The target is a peptidase S26 domain-containing protein from Alphaproteobacteria, a member of the family that includes the type I signal peptidases. Its binding site consists of an exposed strand at the C-terminus, a largely hydrophobic sheet surface beside it, and several neighboring loops.

Target sequence: MARGSLIFFEPPGSPLLDKHFGEGPHLFGKRVLGLPGDVVSHEGAQVRVNGRVVGTRLEQTRLGLRLSPGPEGLIPRGCYYVGSDHPRGFDSRYAEVGFACSGQILGSGRAIL

The starting design is a minibinder of 74 residues: MGEIEIFVAELLGKDYVFAVYEGKIYELPFSIAEESAKTGLAEEIKKKAIEYVEKTKKLLVVDGRVLNLDADFL

All structures and binding outcomes described here come from computation, and none has been measured in the laboratory.

The binder's first strand runs along the target's last strand, with backbone hydrogen bonds to target Arg110, Ile112 and Leu113. Binder side chains cover target Leu6, Phe8 and Leu27, and the binder's tail reaches the loops around target Arg62 and Arg88. Each mutant is made from, and compared with, the best design so far, called the parent sequence.

## Mutant 1: Leu11Phe

Leu11Phe, in the binder's first strand, is predicted to impair binding. Leucine rests against target Phe8 and Gly107. Phenylalanine keeps both contacts and reaches target Leu106, but binder Leu12 loses its own packing there. The larger ring may simply displace its neighbor, and the substitution is dropped.

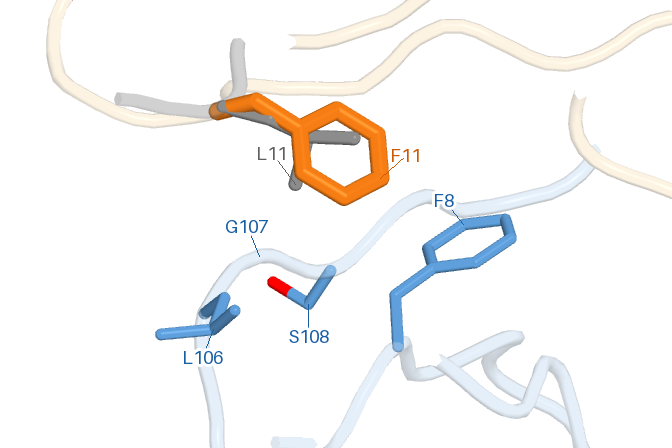
Leu11Phe, with the old side chain in gray, the new one in orange, and target Phe8, Leu106, Gly107 and Ser108 in blue. These views use one predicted model apiece and draw its polar contacts as dashes; the description keeps to bonds found in a majority of the models.

## Mutant 2: Ala9Ser and Ser36Asp

Ala9Ser in the first strand and Ser36Asp in the first helix leave predicted binding about the same. Ala9 only grazes the target, whereas serine hydrogen-bonds to the backbone of target Ser108. Aspartate at 36 lies against target Leu113, as serine did. The added bond brings no evident net gain, and the parent sequence stays.

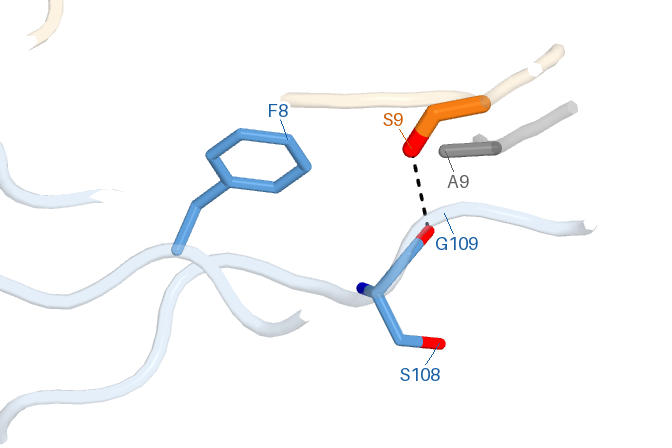
Ala9Ser beside target Phe8, Ser108 and Gly109.

## Mutant 3: Leu74Phe

With Leu74Phe at the binder's C-terminus, the mutant comes out about level and is not kept. Both side chains contact target Thr61, Leu67 and Phe90, suggesting that this patch accepts either hydrophobic shape. A backbone hydrogen bond to target Arg62 and the salt bridge from binder Asp72 to target Lys30 disappear, while packing against target Arg88 is gained.

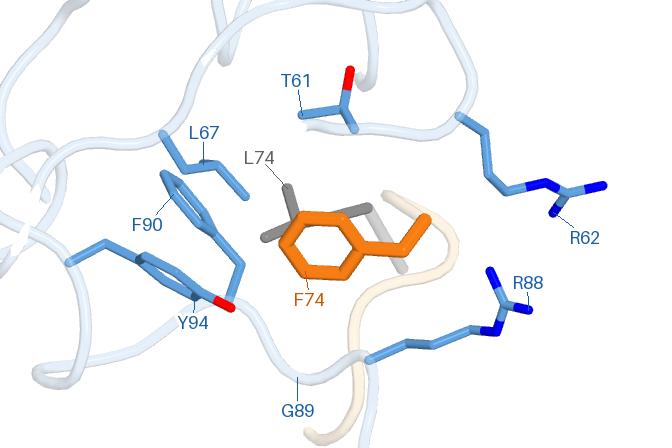
Leu74Phe among target Thr61, Arg62, Leu67, Arg88, Phe90 and Tyr94.

## Mutant 4: Phe7Trp

Phe7Trp, in the first strand, gives a poorer predicted binder. Either ring touches target Leu6, Gly109, Arg110 and Ala111. Backbone hydrogen bonds form farther along the strand, but binder Glu5 loses its salt bridge to target Arg31, and binder Phe18 loses contact with target Leu6. The bulkier indole may disturb its surroundings, and Phe7 stays.

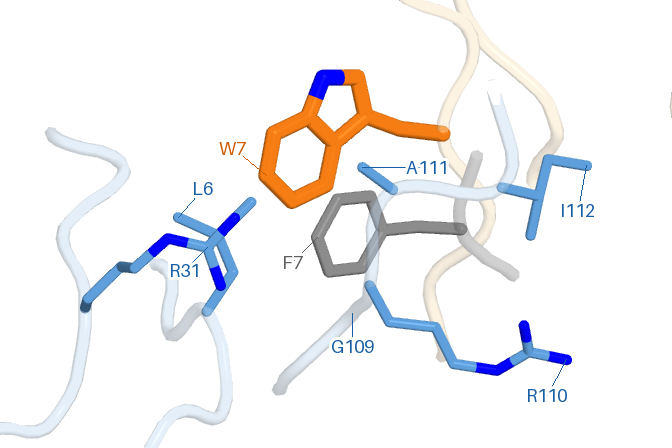
Phe7Trp with target Leu6, Arg31 and Gly109 through Ile112.

## Mutant 5: Leu11Val and Leu67Val

Together, Leu11Val and the binder loop substitution Leu67Val are predicted to improve binding. Val11 retains target Phe8 and Gly107 and adds Leu106, while Val67 still covers target Phe8 and Leu27. Binder Ala9 now meets target Phe8, and binder Glu10 and Leu12 form backbone hydrogen bonds with target Ser108 and Leu106.

Valine favors an extended backbone, which may help lengthen the strand pairing, although neither substitution can be credited alone. This mutant becomes the parent sequence.

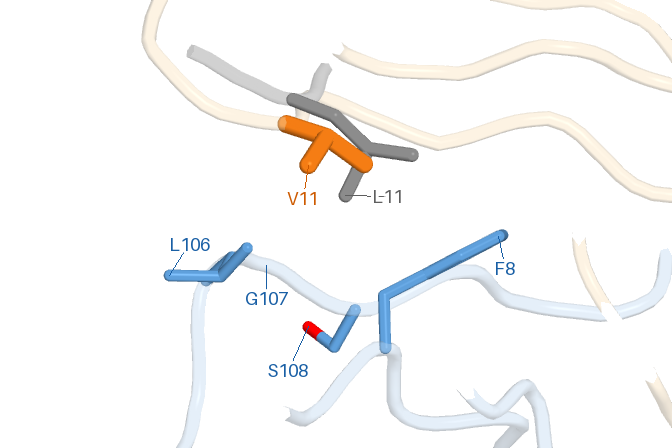
Leu11Val next to target Phe8, Leu106, Gly107 and Ser108.

## Mutant 6: Val62Phe

The loop substitution Val62Phe is computed to be unfavorable. Valine touches target Leu27, and phenylalanine extends to target Phe8 as well. However, binder Ala9 and Leu60 lose their contacts with that ring, and binder Ile25 separates from target Leu6. The patch seems too crowded for an aromatic group here, and valine is retained.

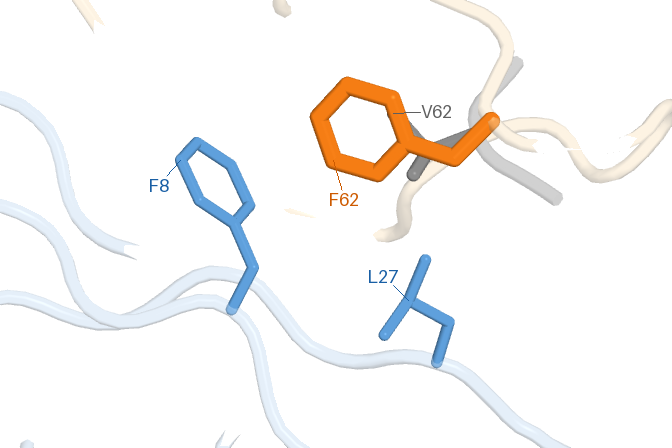
Val62Phe facing target Phe8 and Leu27.

## Mutant 7: Ile6Trp and Ala9Asn

The first-strand pair Ile6Trp and Ala9Asn comes out far behind in the prediction and is discarded. Tryptophan still lies against target Ile112 and Leu113 but lacks isoleucine's backbone hydrogen bond to the latter. Asparagine gives up alanine's contact with target Phe8, and the backbone bond between binder Leu12 and target Leu106 also breaks. The pairing appears to fray at both ends, and either substitution could be responsible.

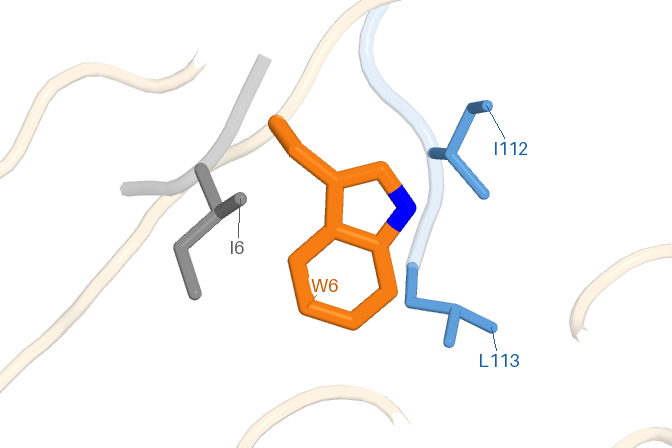
Ile6Trp alongside target Ile112 and Leu113.

## Mutant 8: Arg65Tyr

Arg65Tyr, in a binder loop, is predicted to impair binding. Arginine forms a salt bridge with target Glu10 and lies across target Pro25 and Leu27. Tyrosine keeps only the proline contact. A rigid, neutral ring probably cannot follow this surface as a flexible polar chain can, and Arg65 remains.

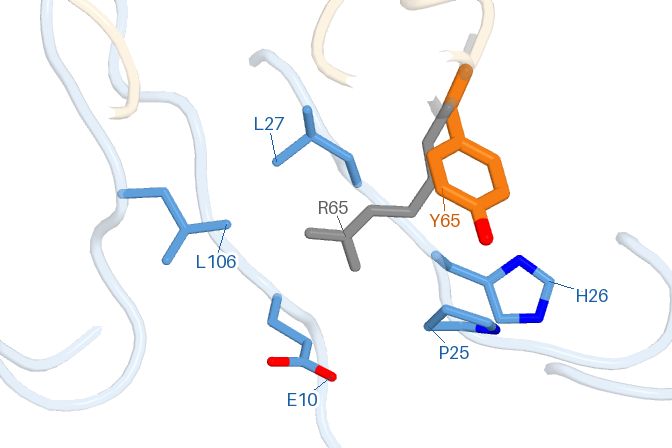
Arg65Tyr near target Glu10, Pro25, His26 and Leu27.

## Mutant 9: Glu5Tyr and Ala9Tyr

Combining Glu5Tyr and Ala9Tyr in the first strand yields a far poorer predicted binder. In the parent sequence, which is retained, Glu5 pairs with target Arg31 and Ala9 touches target Phe8. The mutant cannot be placed reliably on the target, so its contacts offer no explanation. Tyrosine may be too large for alanine's space, but the two effects cannot be separated.

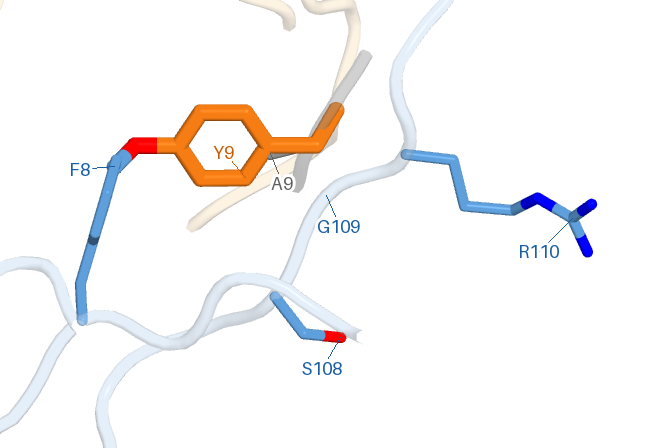
Ala9Tyr with target Phe8, Ser108, Gly109 and Arg110.

## Mutant 10: Ile25Trp and Arg65Gln

Ile25Trp, in the third strand, together with Arg65Gln is computed to be roughly neutral. Tryptophan adds target Phe8 to isoleucine's contacts with target Leu6 and Gly29. Glutamine forfeits the salt bridge to target Glu10, but touches target His26 and Leu27 and hydrogen-bonds to the latter's backbone. Binder Asn68 meanwhile loses its backbone bond to that same leucine. Gains and losses may cancel, and neither substitution is kept.

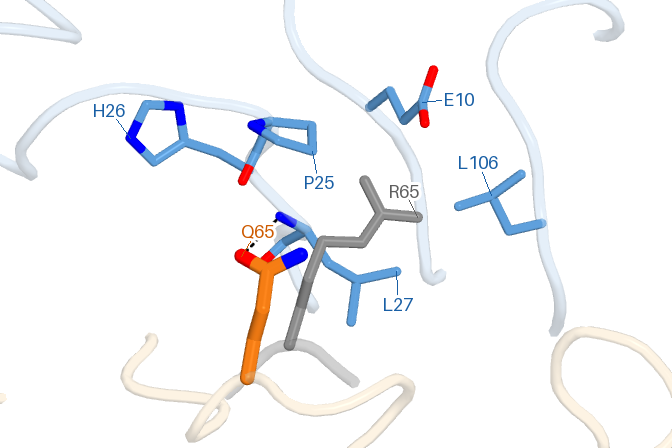
Arg65Gln beside target Glu10, Pro25, His26 and Leu27.

## Mutant 11: Ala9Pro

Ala9Pro comes out behind in the prediction. The contact between position 9 and target Phe8 is lost, binder Val8 no longer packs against target Arg110, and binder Val11 leaves target Phe8 and Leu106. Proline restricts the backbone and lacks an amide hydrogen, so it probably distorts the strand. New hydrogen bonds from binder Glu10 to target Ala2 and Ser5 apparently do not compensate, and alanine stays.

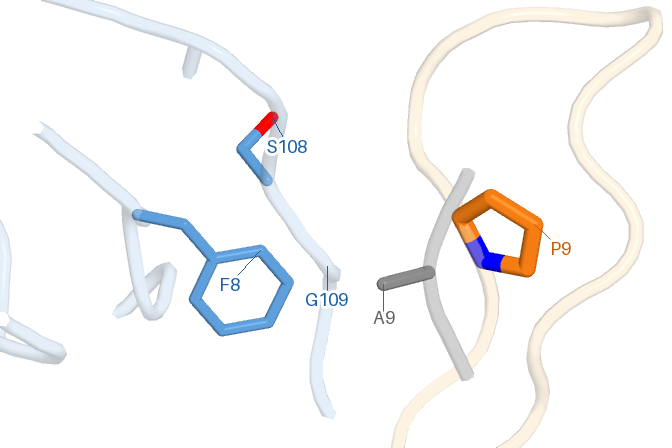
Ala9Pro opposite target Phe8, Ser108 and Gly109.

## Mutant 12: Glu10Tyr and Leu12Val

Glu10Tyr and Leu12Val, where the binder's first strand runs into a loop, make little difference to predicted binding. The original residues form backbone hydrogen bonds with target Ser108 and Leu106, which their replacements only brush. Binder Asp63 gains a contact with target Leu106. This end of the pairing may therefore be dispensable, though the parent sequence is unchanged.

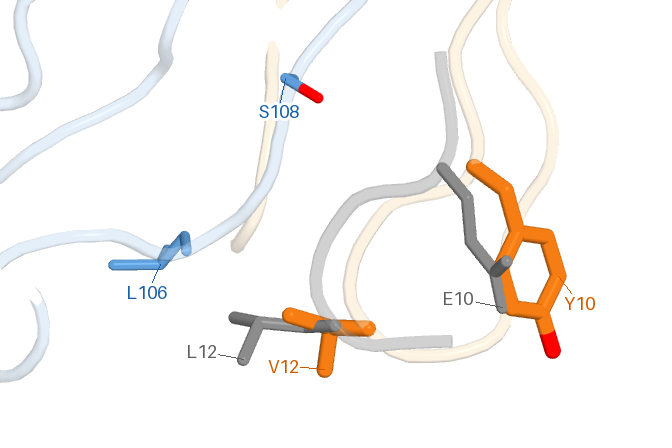
Glu10Tyr and Leu12Val with target Leu106 and Ser108.

## Mutant 13: Glu5Phe and Arg65Asn

The combination of Glu5Phe and Arg65Asn is computed to be unfavorable and is set aside. The salt bridges to target Arg31 and Glu10 both vanish, and neither new side chain makes much contact. Asparagine may be too short to reach the target loop as arginine and glutamine do, although the phenylalanine could also contribute to the decline.

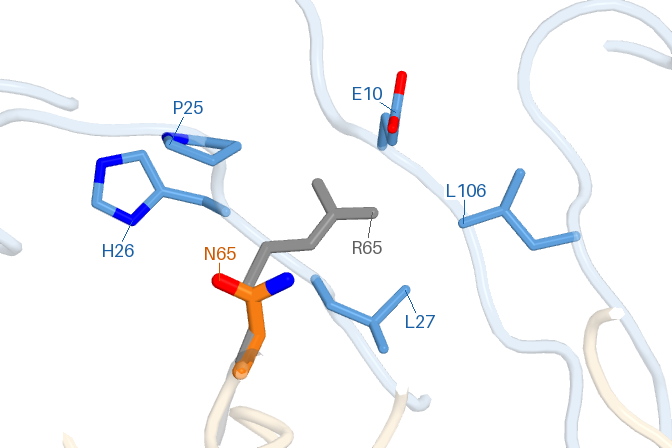
Arg65Asn near target Glu10, Pro25 and Leu27.

## Mutant 14: Phe73Ser

Phe73Ser, in the binder's tail, gives a better predicted binder. In the parent sequence the ring only skims target His20, Arg62 and Arg88, whereas serine settles against that last arginine. Binder Leu69 gains packing with target Lys30, and binder Asp70 forms a salt bridge to it, although the backbone bonds to target Ser108 and Leu106 are lost.

A small polar residue plausibly lets the tail sit closer to these polar surroundings. Ser73 joins the parent sequence.

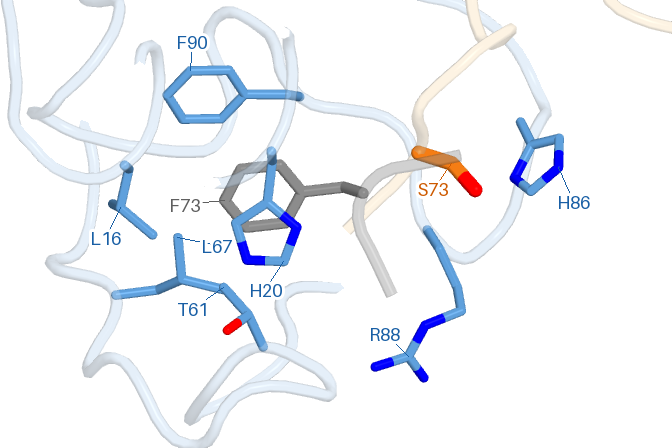
Phe73Ser among target His20, Thr61, His86, Arg88 and Phe90.

## Mutant 15: Phe18Ile

Phe18Ile, in the second strand, comes out ahead in the prediction and is carried forward. Isoleucine covers target Leu6 and Phe8, just as phenylalanine does. Nearby, binder Ala9 regains target Phe8 and the backbone bonds to target Ser108 and Leu106 return, while binder Ile25 loses target Leu6. The smaller branched side chain may let the sheets fit together better while preserving the hydrophobic contact.

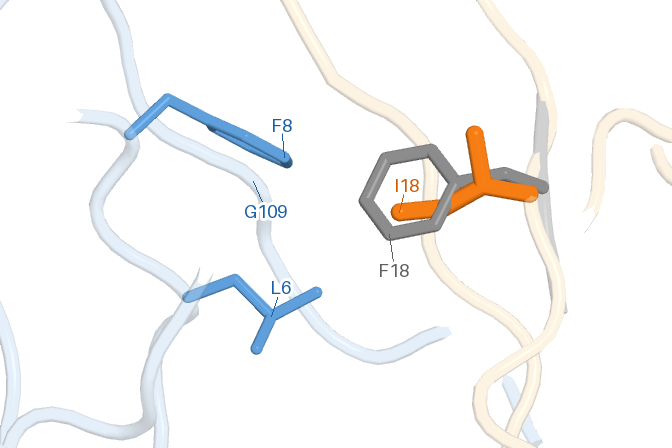
Phe18Ile facing target Leu6, Phe8 and Gly109.

## Mutant 16: Ser36Tyr

Predicted binding is essentially unchanged by Ser36Tyr in the first helix. Tyrosine touches target Leu113, as serine and aspartate do, and finds no new partner. The position seems tolerant of both size and charge, and serine is retained.

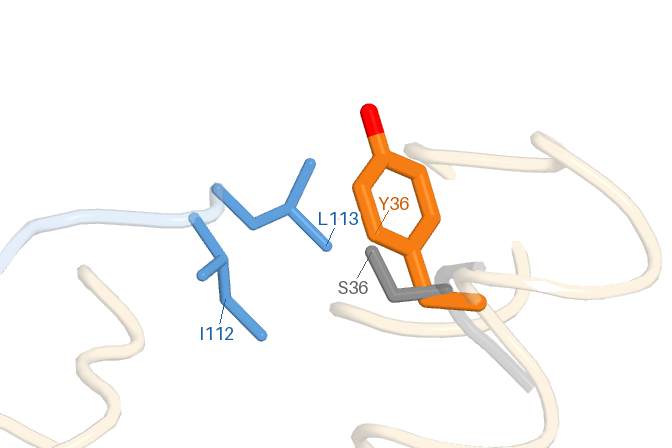
Ser36Tyr beside target Ile112 and Leu113.

## Mutant 17: Glu5Pro and Leu69Met

Glu5Pro in the first strand and Leu69Met in the tail come out about even with the parent sequence, and are not adopted. Proline loses the salt bridge to target Arg31, while methionine keeps the backbone hydrogen bond to target Lys30 but not leucine's packing. New contacts from binder Phe7 to target Arg31 and from binder Val67 to target Phe28 may offset these losses.

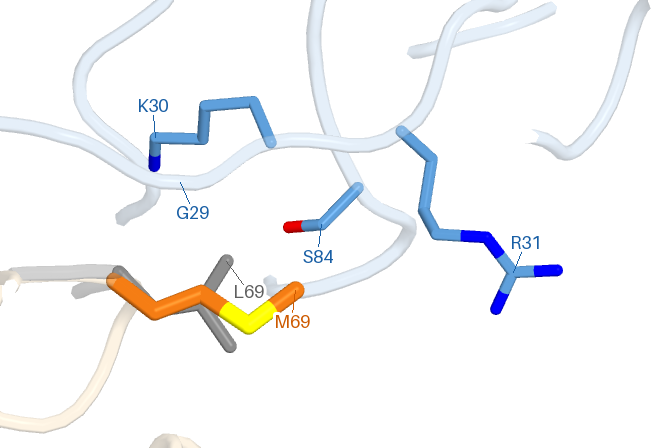
Leu69Met with target Gly29, Lys30, Arg31 and Ser84.

## The final design

The best design overall is mutant 15, which carries Leu11Val, Phe18Ile, Leu67Val and Phe73Ser. It is a far better predicted binder than the starting design, and its interface is modelled with confidence.

Final sequence: MGEIEIFVAEVLGKDYVIAVYEGKIYELPFSIAEESAKTGLAEEIKKKAIEYVEKTKKLLVVDGRVVNLDADSL

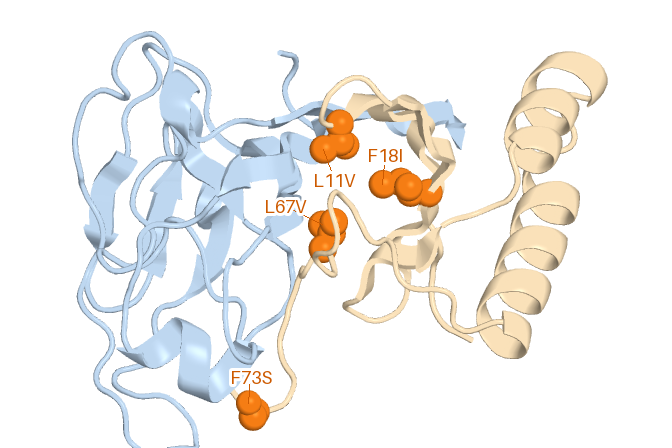
The final complex, with the target in pale blue, the binder in pale orange, and side chains that differ from the start as orange spheres.

## What the target wants from a binder

The predictions favor a regular binder strand paired with the target's edge from Leu106 to Leu113. Binder Ile6, Phe7 and Val8 supply hydrophobic packing, with a small residue at 9 and a compact valine at 11. Tryptophan at 7, proline at 9 and phenylalanine at 11 are each computed to be unfavorable. Both of the largest setbacks include a bigger residue at 9, though always with a second substitution.

Over target Leu6, Phe8 and Leu27, the predictions favor moderately sized aliphatic residues, namely binder Ile18, Val62 and Val67. Phenylalanine fares less well at 18 and 62, so greater bulk is no guarantee of a better fit.

At the polar margins, the preference appears to be for a long, flexible polar residue at binder position 65 rather than a ring, and for serine over phenylalanine at 73. In the modelled tail, binder Asp70 pairs with target Lys30, and position 74 accepts leucine or phenylalanine against target Thr61 and Phe90. Binder position 36 is permissive, and the Glu5 salt bridge can be lost in at least one combination without a predicted cost to binding.